A tyrosine on a helix of ClpS, the ATP-dependent Clp protease adapter protein from Rhodovibrio, sits at the heart of the site our antibody Fv addresses. All three heavy-chain CDR loops gather around it.

Target sequence: MNEDIVTPKTDASSKTARPRMYKVLLHNDDYTPREFVVAVLYSVFGMHESKAYSVMMTAHQQGTALVAVYAKDIAETKAQEACDMARQEGHPLMLSTEPDT

Starting design: VH: EVQLVQSGAEVKKPGESLKISCKGSGYTFTDYAIGWVRQMPGKGLEWMGIIYPFVSLARYSPSFQGQVTISADKSISTAYLQWSSLKASDTAMYYCARINVELGGNVLDIWGQGTMVTVSS VL: DIQMTQSPSTLSASVGDRVTITCRASQSVGSYLAWYQQRPGKAPKLLIYKASSLHSGVPSRFSGSGSGTEFTLTISSLQPDDFATYYCQHVYPGQTSHTFGQGTKVEIK

Predicted complex (target, then binder):
Amino acid sequence: MNEDIVTPKTDASSKTARPRMYKVLLHNDDYTPREFVVAVLYSVFGMHESKAYSVMMTAHQQGTALVAVYAKDIAETKAQEACDMARQEGHPLMLSTEPDT
Amino acid sequence: EVQLVQSGAEVKKPGESLKISCKGSGYTFTDYAIGWVRQMPGKGLEWMGIIYPFVSLARYSPSFQGQVTISADKSISTAYLQWSSLKASDTAMYYCARINVELGGNVLDIWGQGTMVTVSS
Amino acid sequence: DIQMTQSPSTLSASVGDRVTITCRASQSVGSYLAWYQQRPGKAPKLLIYKASSLHSGVPSRFSGSGSGTEFTLTISSLQPDDFATYYCQHVYPGQTSHTFGQGTKVEIK
Repeated sequence: MNEDIVTPKTDASSKTARPRMYKVLLHNDDYTPREFVVAVLYSVFGMHESKAYSVMMTAHQQGTALVAVYAKDIAETKAQEACDMARQEGHPLMLSTEPDT
Repeated sequence: EVQLVQSGAEVKKPGESLKISCKGSGYTFTDYAIGWVRQMPGKGLEWMGIIYPFVSLARYSPSFQGQVTISADKSISTAYLQWSSLKASDTAMYYCARINVELGGNVLDIWGQGTMVTVSS
Repeated sequence: DIQMTQSPSTLSASVGDRVTITCRASQSVGSYLAWYQQRPGKAPKLLIYKASSLHSGVPSRFSGSGSGTEFTLTISSLQPDDFATYYCQHVYPGQTSHTFGQGTKVEIK
């Protein structure tokens, strides 16, 4: 069985013992009301309203803003919760995840 | 100490307007949303809606949309629940509660003492 | 809307009994579930948040468990102060309505 290839070479686990962290990013759009974005950041990410306002303004000014960093499953769940809240109101609000390093 | 203090009991007639208040103290009022909860006599708790006082956004349970107005005046750390025309079926205890999202979701960690509203001919 | 169903509606028990109250959600709420206690004539107070975390000052005889759609509140050894009505509530941030269960009244036997 000379063709047995140890395949998961894409896994860097041999160099690190901890889970890969993921950023949650807020994307600006011209349609979602600003006060609703604050409500989403407050309710989903546990930000005080004043901090949420500042994150929303960063996204408005720079196109994106860092919301939080979590392990992959938590980051994806949080991003989905935020998008679900927005879709219930018919807003196009977009949050995405990407690796932190 | 963190407190929510509600306005006193009300006895009203059908068709009258009413605005009841909920004043927060001992914390930064604009950092936390306030929820409103109804309890009809002998019945359970019902979610009515939420006010985000920093941005002045109110969101309502579908059952209460168009039935009440939720608002706040952040300059005096006060949230309000208001009816333009009371009905006998509005007879209930009304609670405000602080939402503490640091506990995970819209958790009600501090409750006001309640305001009894009685609507009768 | 996510519906919350508690059982039983009423429960008779004696001091020292183990009491279990259940709460079912019509769709998953993850761990976004809180439990409240309401003594007669008093405002509700928070007991448990995030399905299983005890709020500050709540006695350790109270515990919560579950995730998704099924949750339990347990009182390991009922005390005189525990005769009250208990409510579950989903606190899922993606919803406009944070419905309560209909309540469970714990009465002295």

That tyrosine is Tyr42. Nearby, His48 and Glu49 also face the heavy chain, while the light chain reaches a helical stretch from Lys78 to Glu89. Target residues carry no prefix, H: and L: mark the antibody's heavy and light chains, and numbering is sequential along each chain.

Every structure and outcome here is computed, so treat each as plausible but untested by experiment. Each variant is made from, and compared with, the working design, the best one so far.

## Variant 1: H:Leu57

What happens when H:Leu57→Ile moves a side-chain branch in CDR-H2?

Prediction: The variant is expected to bind much more weakly. Leucine rests against Glu35, whereas with isoleucine the antibody has no reliable placement on the target. Branching next to the backbone may fit poorly here.

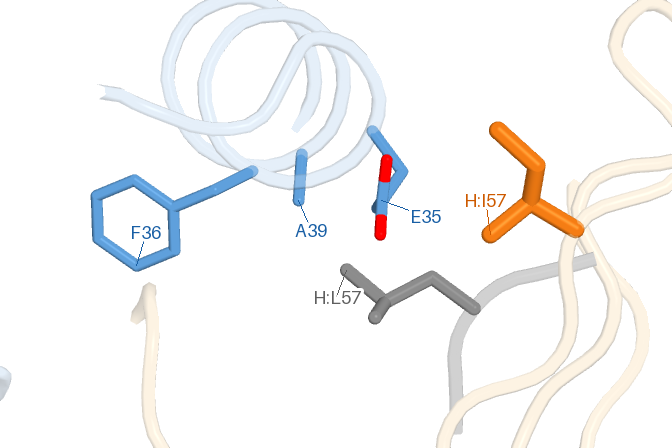
H:Leu57→Ile, with the old side chain in gray, the new one in orange, and target residues Glu35, Phe36 and Ala39 in blue. In every panel, a dashed line is a polar contact in that particular model; the description keeps to bonds found in a majority of the models.

## Variant 2: H:Asp31 and H:Leu57

What about H:Leu57→Met, together with H:Asp31→Gly in CDR-H1?

Prediction: Modelled binding is far weaker. The original side chains lie against Glu35 and His48, respectively, and no trustworthy pose emerges without them. Either mutation could be responsible.

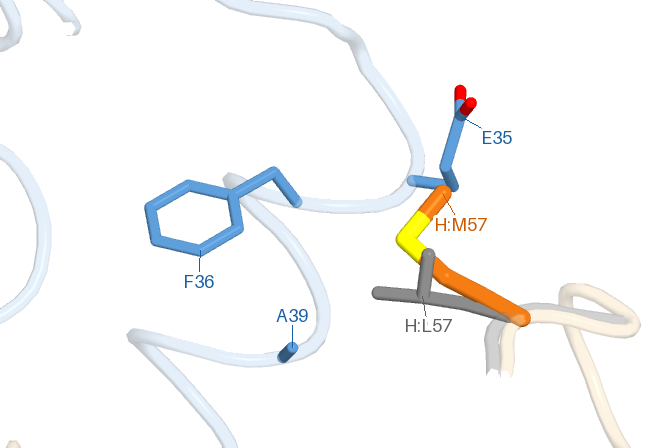
H:Leu57→Met, laid onto the earlier design's pose beside Glu35, Phe36 and Ala39.

## Variant 3: H:Val101

How does CDR-H3 respond to the extra carbon of H:Val101→Leu?

Prediction: This antibody is computed to bind much more weakly. Valine nestles against Tyr42 and Gly46, but leucine leaves the docking uncertain. The space is probably too shallow for a longer side chain.

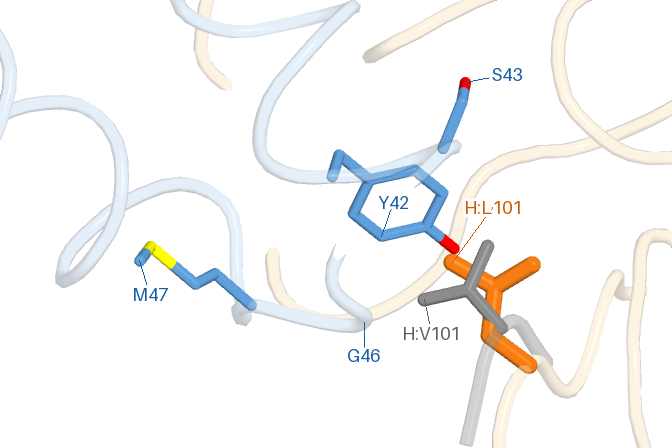
H:Val101→Leu beside Tyr42, Ser43, Gly46 and Met47.

## Variant 4: H:Tyr52

What follows when H:Tyr52→Ile removes a ring from CDR-H2?

Prediction: Expected binding is about the same, so tyrosine stays. Isoleucine still touches Ala39 and Tyr42 but gives up the Glu49 contact and the hydrogen bond to Ser43. Neighbouring H:Phe54 loses its backbone bond to Glu49 and gains packing against Val38 and Tyr42, which may compensate.

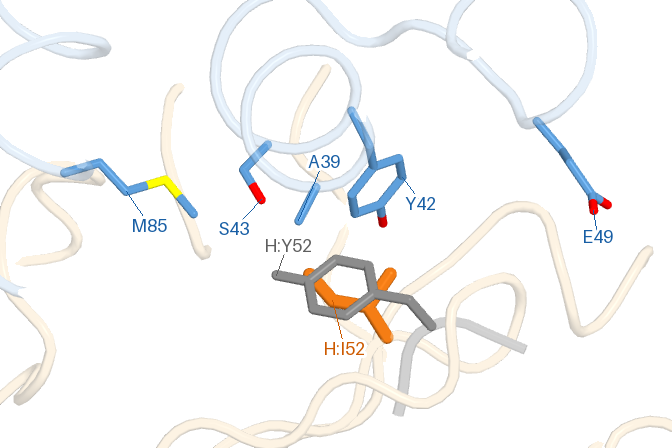
H:Tyr52→Ile among Ala39, Tyr42, Ser43 and Glu49.

## Variant 5: H:Tyr32 and H:Phe54

Suppose H:Tyr32→Phe removes a hydroxyl from CDR-H1 while H:Phe54→Tyr adds one to CDR-H2. What would you expect?

Prediction: The variant is modelled to bind about as tightly, and is not kept. H:Phe32 still meets His48, and H:Tyr54 preserves the contacts with Glu49, Ser50 and Tyr53. The rings seem to matter more than the hydroxyls.

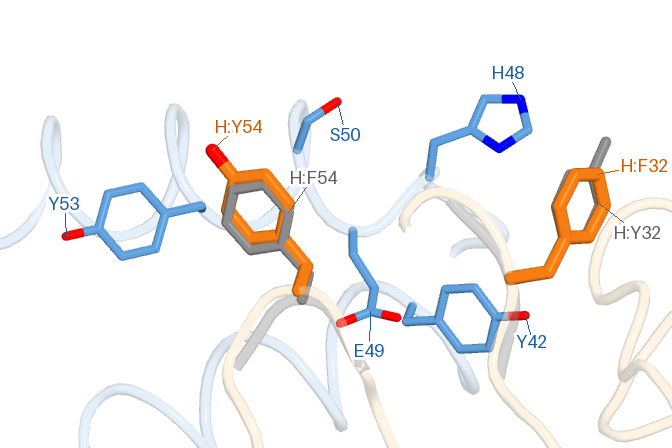
H:Tyr32→Phe and H:Phe54→Tyr with His48, Glu49, Ser50 and Tyr53.

## Variant 6: H:Tyr32

What does a larger ring do, as in H:Tyr32→Trp?

Prediction: The antibody is predicted to bind more tightly, and becomes the working design. Like tyrosine, tryptophan leans on His48, and adjacent H:Asp31 gains a hydrogen bond to the Ser50 backbone. The broader indole may cover the histidine better and help seat the loop.

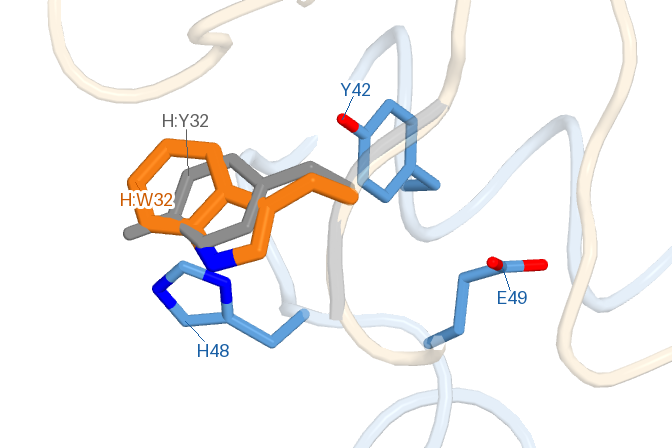
H:Tyr32→Trp beside Tyr42, His48 and Glu49.

## Variant 7: CDR-H2 and CDR-L3

How does H:Phe54→Leu fare alongside the new charges of L:Gly94→Glu and L:Gln95→Arg?

Prediction: Much weaker binding is expected, with no convincing pose. The phenylalanine lies across Glu49, Ser50 and Tyr53, while the original light-chain residues only graze the helix around Gln88. Losing the flat ring or crowding that helix could each be costly.

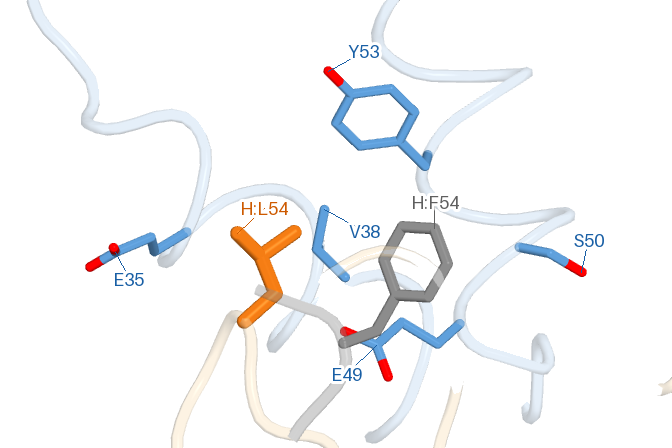
H:Phe54→Leu near Glu49, Ser50 and Tyr53.

## Variant 8: Three loops

What comes of combining H:Ala33→Met, H:Ile99→Phe and L:Tyr32→Asn?

Prediction: The combination is computed to bind far more weakly, and its placement is unresolved. H:Ala33 and H:Ile99 both press against Tyr42 and hydrogen-bond to it through their backbones, so extra bulk may obstruct it. The replaced CDR-L1 tyrosine also bonds to Lys78 and Glu81, so the cause is ambiguous.

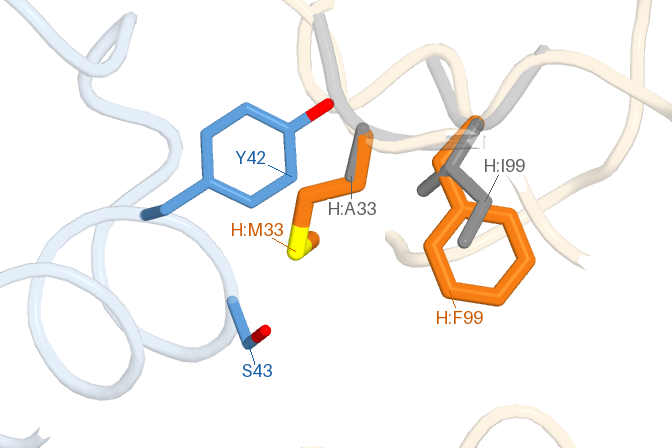
H:Ala33→Met and H:Ile99→Phe, superimposed on the earlier design's pose near Tyr42 and Ser43.

## Variant 9: L:Gly94

Does the methyl group added by L:Gly94→Ala make a difference in CDR-L3?

Prediction: Yes, the variant is expected to bind more tightly, and alanine is carried forward. Glycine only skims the helix, whereas alanine packs against Met85. This small hydrophobic contact apparently outweighs a lost hydrogen bond from L:Tyr92 to Asp84.

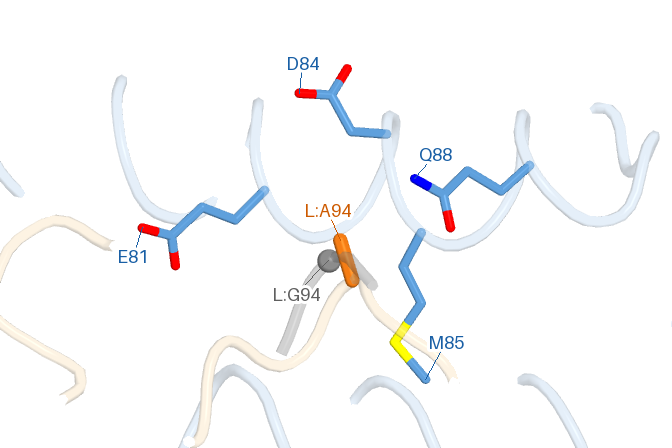
L:Gly94→Ala facing Glu81, Asp84, Met85 and Gln88.

## Variant 10: H:Pro53

What if H:Pro53→Thr brings hydrogen-bond donors into CDR-H2?

Prediction: Computed binding hardly changes, and proline remains. Proline merely brushes Glu49, while threonine bonds to it through both backbone and side chain. However, H:Asp31 loses its backbone bond to His48 and H:Tyr52 its packing against Glu49, so gains and losses may cancel.

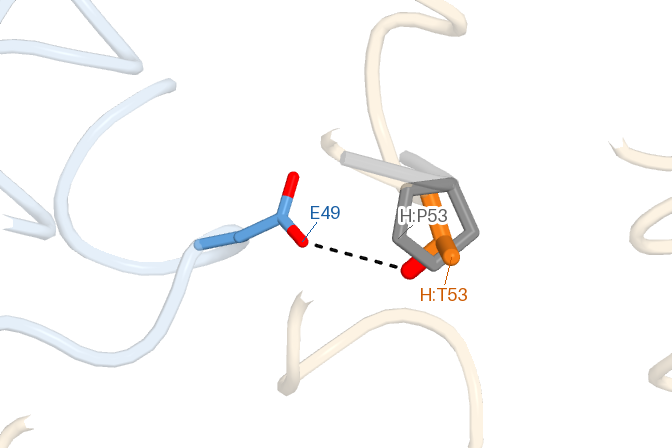
H:Pro53→Thr next to Glu49.

## Variant 11: H:Pro53 again

And an aromatic residue there, H:Pro53→Tyr?

Prediction: This one is predicted to bind much more weakly. Tyrosine finds no lasting contact, and H:Asp31 loses hydrogen bonds to Glu49 and Ser50. The bulky ring probably disturbs the neighbouring loop.

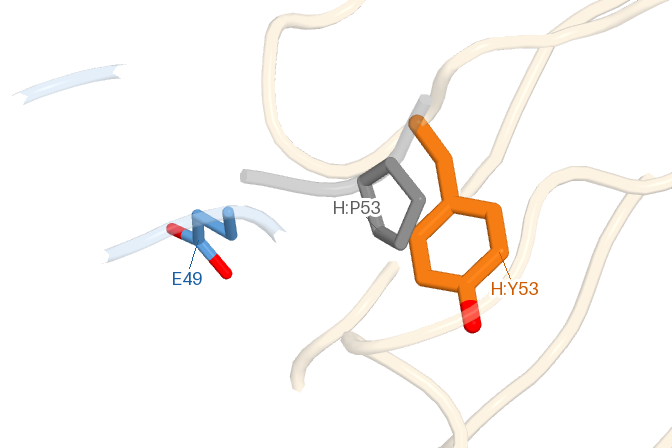
H:Pro53→Tyr next to Glu49.

## Variant 12: H:Trp32 and L:Tyr92

Where does the reversal H:Trp32→Tyr lead when paired with L:Tyr92→Leu?

Prediction: Modelled binding weakens sharply. The restored tyrosine scarcely reaches His48, H:Asp31 loses bonds to the backbone of Glu49 and Ser50, and L:Leu92 lacks its predecessor's faint touch on Glu81. This fits a role for tryptophan in seating CDR-H1, though the light-chain mutation may contribute.

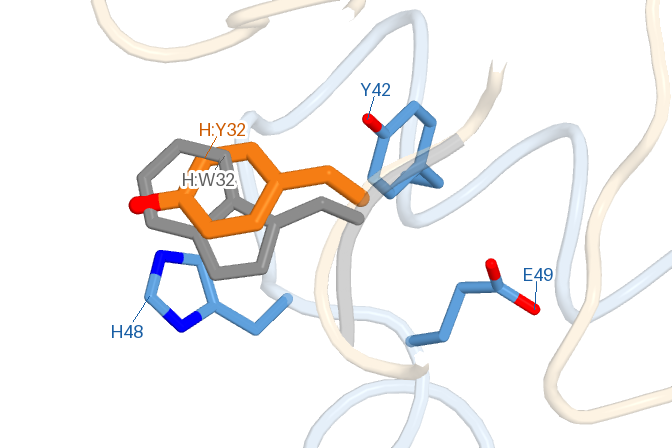
H:Trp32→Tyr beside Tyr42, His48 and Glu49.

## Variant 13: H:Asp31 and H:Ala33

What happens if CDR-H1 gains bulk through H:Asp31→Trp and sheds some through H:Ala33→Gly?

Prediction: The pair is expected to bind far more weakly. Tryptophan still touches His48 but forfeits aspartate's hydrogen bonds to His48, Glu49 and Ser50. Glycine keeps the backbone bond to Tyr42 without the packing, and the antibody shifts on the target. Both losses may matter.

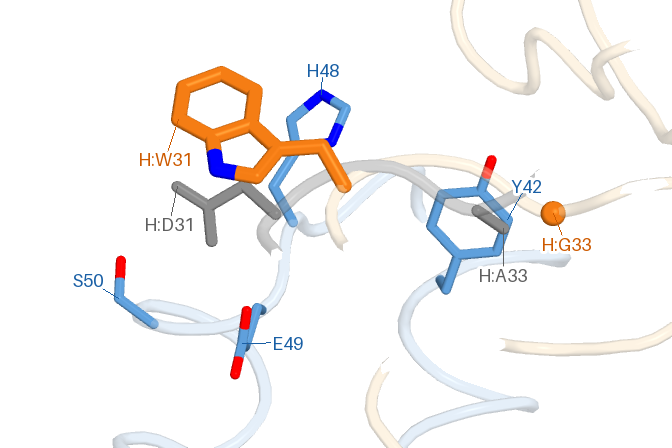
H:Asp31→Trp and H:Ala33→Gly with Tyr42, His48, Glu49 and Ser50.

## Variant 14: H:Ala33 and H:Arg59

How about H:Ala33→Asn with H:Arg59→Val in CDR-H2?

Prediction: Binding is computed to be much weaker, and no dependable pose appears. Asparagine puts a larger, polar group where alanine meets Tyr42, and valine cannot reproduce arginine's salt bridge with Glu89. We cannot separate the two effects.

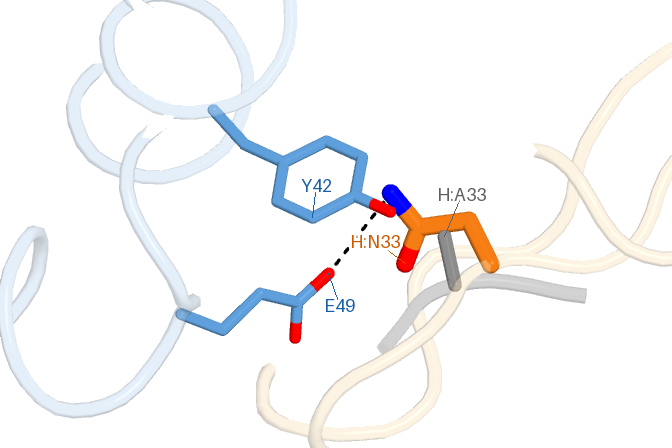
H:Ala33→Asn near Tyr42 and Glu49.

## Variant 15: CDR-H2, CDR-H3 and CDR-L1

What do H:Tyr52→Phe, H:Glu102→Asp and L:Gly30→Ser do together?

Prediction: The variant is modelled to bind more tightly, and all three enter the working design. Phenylalanine drops the Ser43 hydrogen bond but stays against Ala39, Tyr42 and Glu49. Aspartate holds His48 as glutamate does, and serine, like glycine, makes no consistent contact. H:Val55 gains a backbone bond to Glu49, which may help, but no single mutation can take the credit.

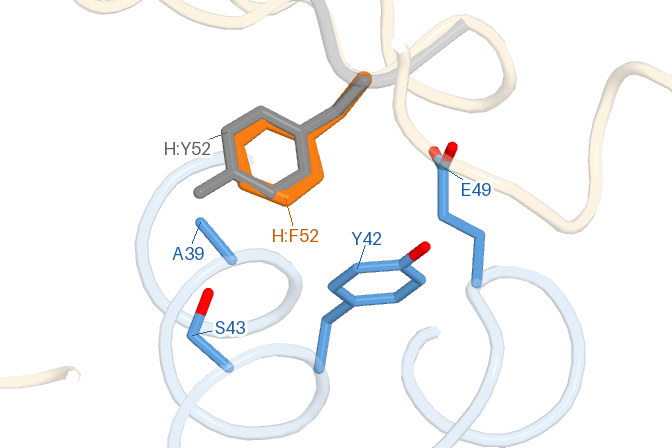
H:Tyr52→Phe among Ala39, Tyr42, Ser43 and Glu49.

## Variant 16: H:Thr30 and L:Thr96

What if two threonines give way to charges, H:Thr30→Asp in CDR-H1 and L:Thr96→Lys in CDR-L3?

Prediction: Tighter binding is expected, and both mutations are kept. Where threonine hardly reaches Gln88 and Glu89, lysine forms a salt bridge with Glu89. H:Asp30 remains at the fringe of Glu49, while H:Asp31 gains a bond to that residue's backbone. A positive charge suits this acidic helix, although its effect is not isolated.

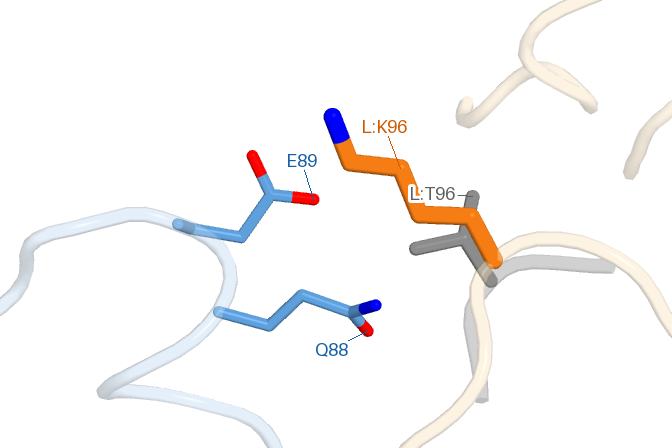
L:Thr96→Lys facing Gln88 and Glu89.

## Variant 17: H:Asp31, H:Arg59 and L:Tyr92

What is your guess for H:Asp31→Tyr, H:Arg59→Val and L:Tyr92→Lys?

Prediction: This antibody is predicted to bind much more weakly. Tyrosine keeps the backbone-to-backbone bond with Glu49 and rests against His48 and Ser50, but aspartate's side-chain hydrogen bonds vanish. Valine gives up a salt bridge to Glu89, and lysine finds no stable partner. The lost polar contacts are plausible causes.

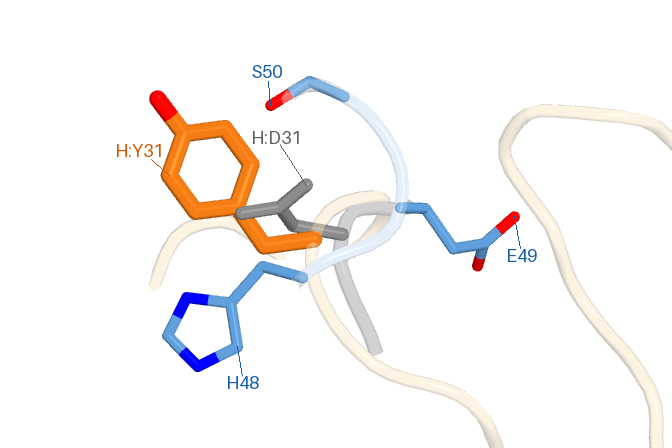
H:Asp31→Tyr beside His48, Glu49 and Ser50.

## Variant 18: H:Ala33

What does H:Ala33→Gly do on its own?

Prediction: Computed binding is far weaker, so alanine stays. The backbone bond to Tyr42 survives, but the packing disappears. H:Asp31 loses contacts with His48 and Glu49, and both it and H:Asp30 now bring negative charge close to Glu49. One methyl group seems to keep the loop in register.

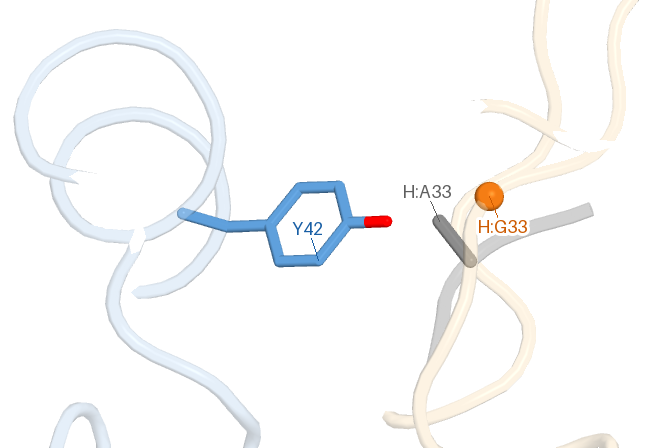
H:Ala33→Gly next to Tyr42.

## What the predictions favor

Variant 16 is the best design overall, predicted to bind far more tightly than the start. It carries H:Thr30→Asp, H:Tyr32→Trp, H:Tyr52→Phe, H:Glu102→Asp, L:Gly30→Ser, L:Gly94→Ala and L:Thr96→Lys.

Final design: VH: EVQLVQSGAEVKKPGESLKISCKGSGYTFDDWAIGWVRQMPGKGLEWMGIIFPFVSLARYSPSFQGQVTISADKSISTAYLQWSSLKASDTAMYYCARINVDLGGNVLDIWGQGTMVTVSS VL: DIQMTQSPSTLSASVGDRVTITCRASQSVSSYLAWYQQRPGKAPKLLIYKASSLHSGVPSRFSGSGSGTEFTLTISSLQPDDFATYYCQHVYPAQKSHTFGQGTKVEIK

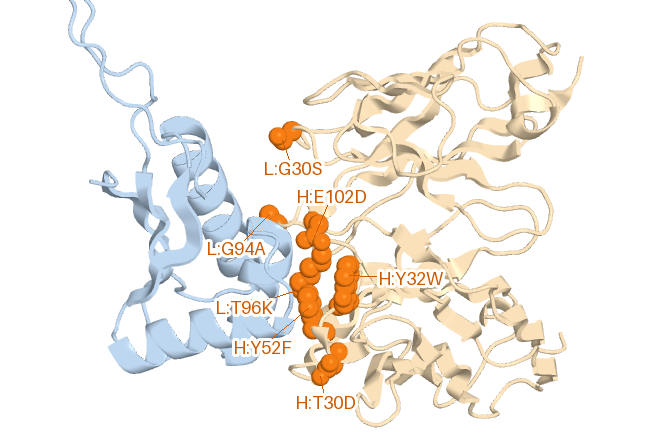
The final complex, with the target in pale blue, the antibody in pale orange and side chains that differ from the start as orange spheres.

The predictions favor a closely fitted hydrophobic cradle for Tyr42, built from H:Ala33, H:Ile99, H:Val101 and H:Phe52, a position where a hydroxyl appears dispensable. From His48 to Tyr53, they favor the broad ring of H:Trp32, the short hydrogen-bonding side chain of H:Asp31 and an aromatic residue such as H:Phe54. Along the acidic helix, the best design sets the methyl of L:Ala94 against Met85, bonds L:Tyr32 to Lys78 and Glu81, and offers Glu89 the positive charges of H:Arg59 and L:Lys96.

They argue against removing the methyl of H:Ala33, lengthening H:Val101, reshaping H:Leu57 or putting a large ring in place of H:Pro53. Enlarging H:Ala33 and replacing H:Asp31 or H:Arg59 also look risky, though that evidence comes only from combined mutations.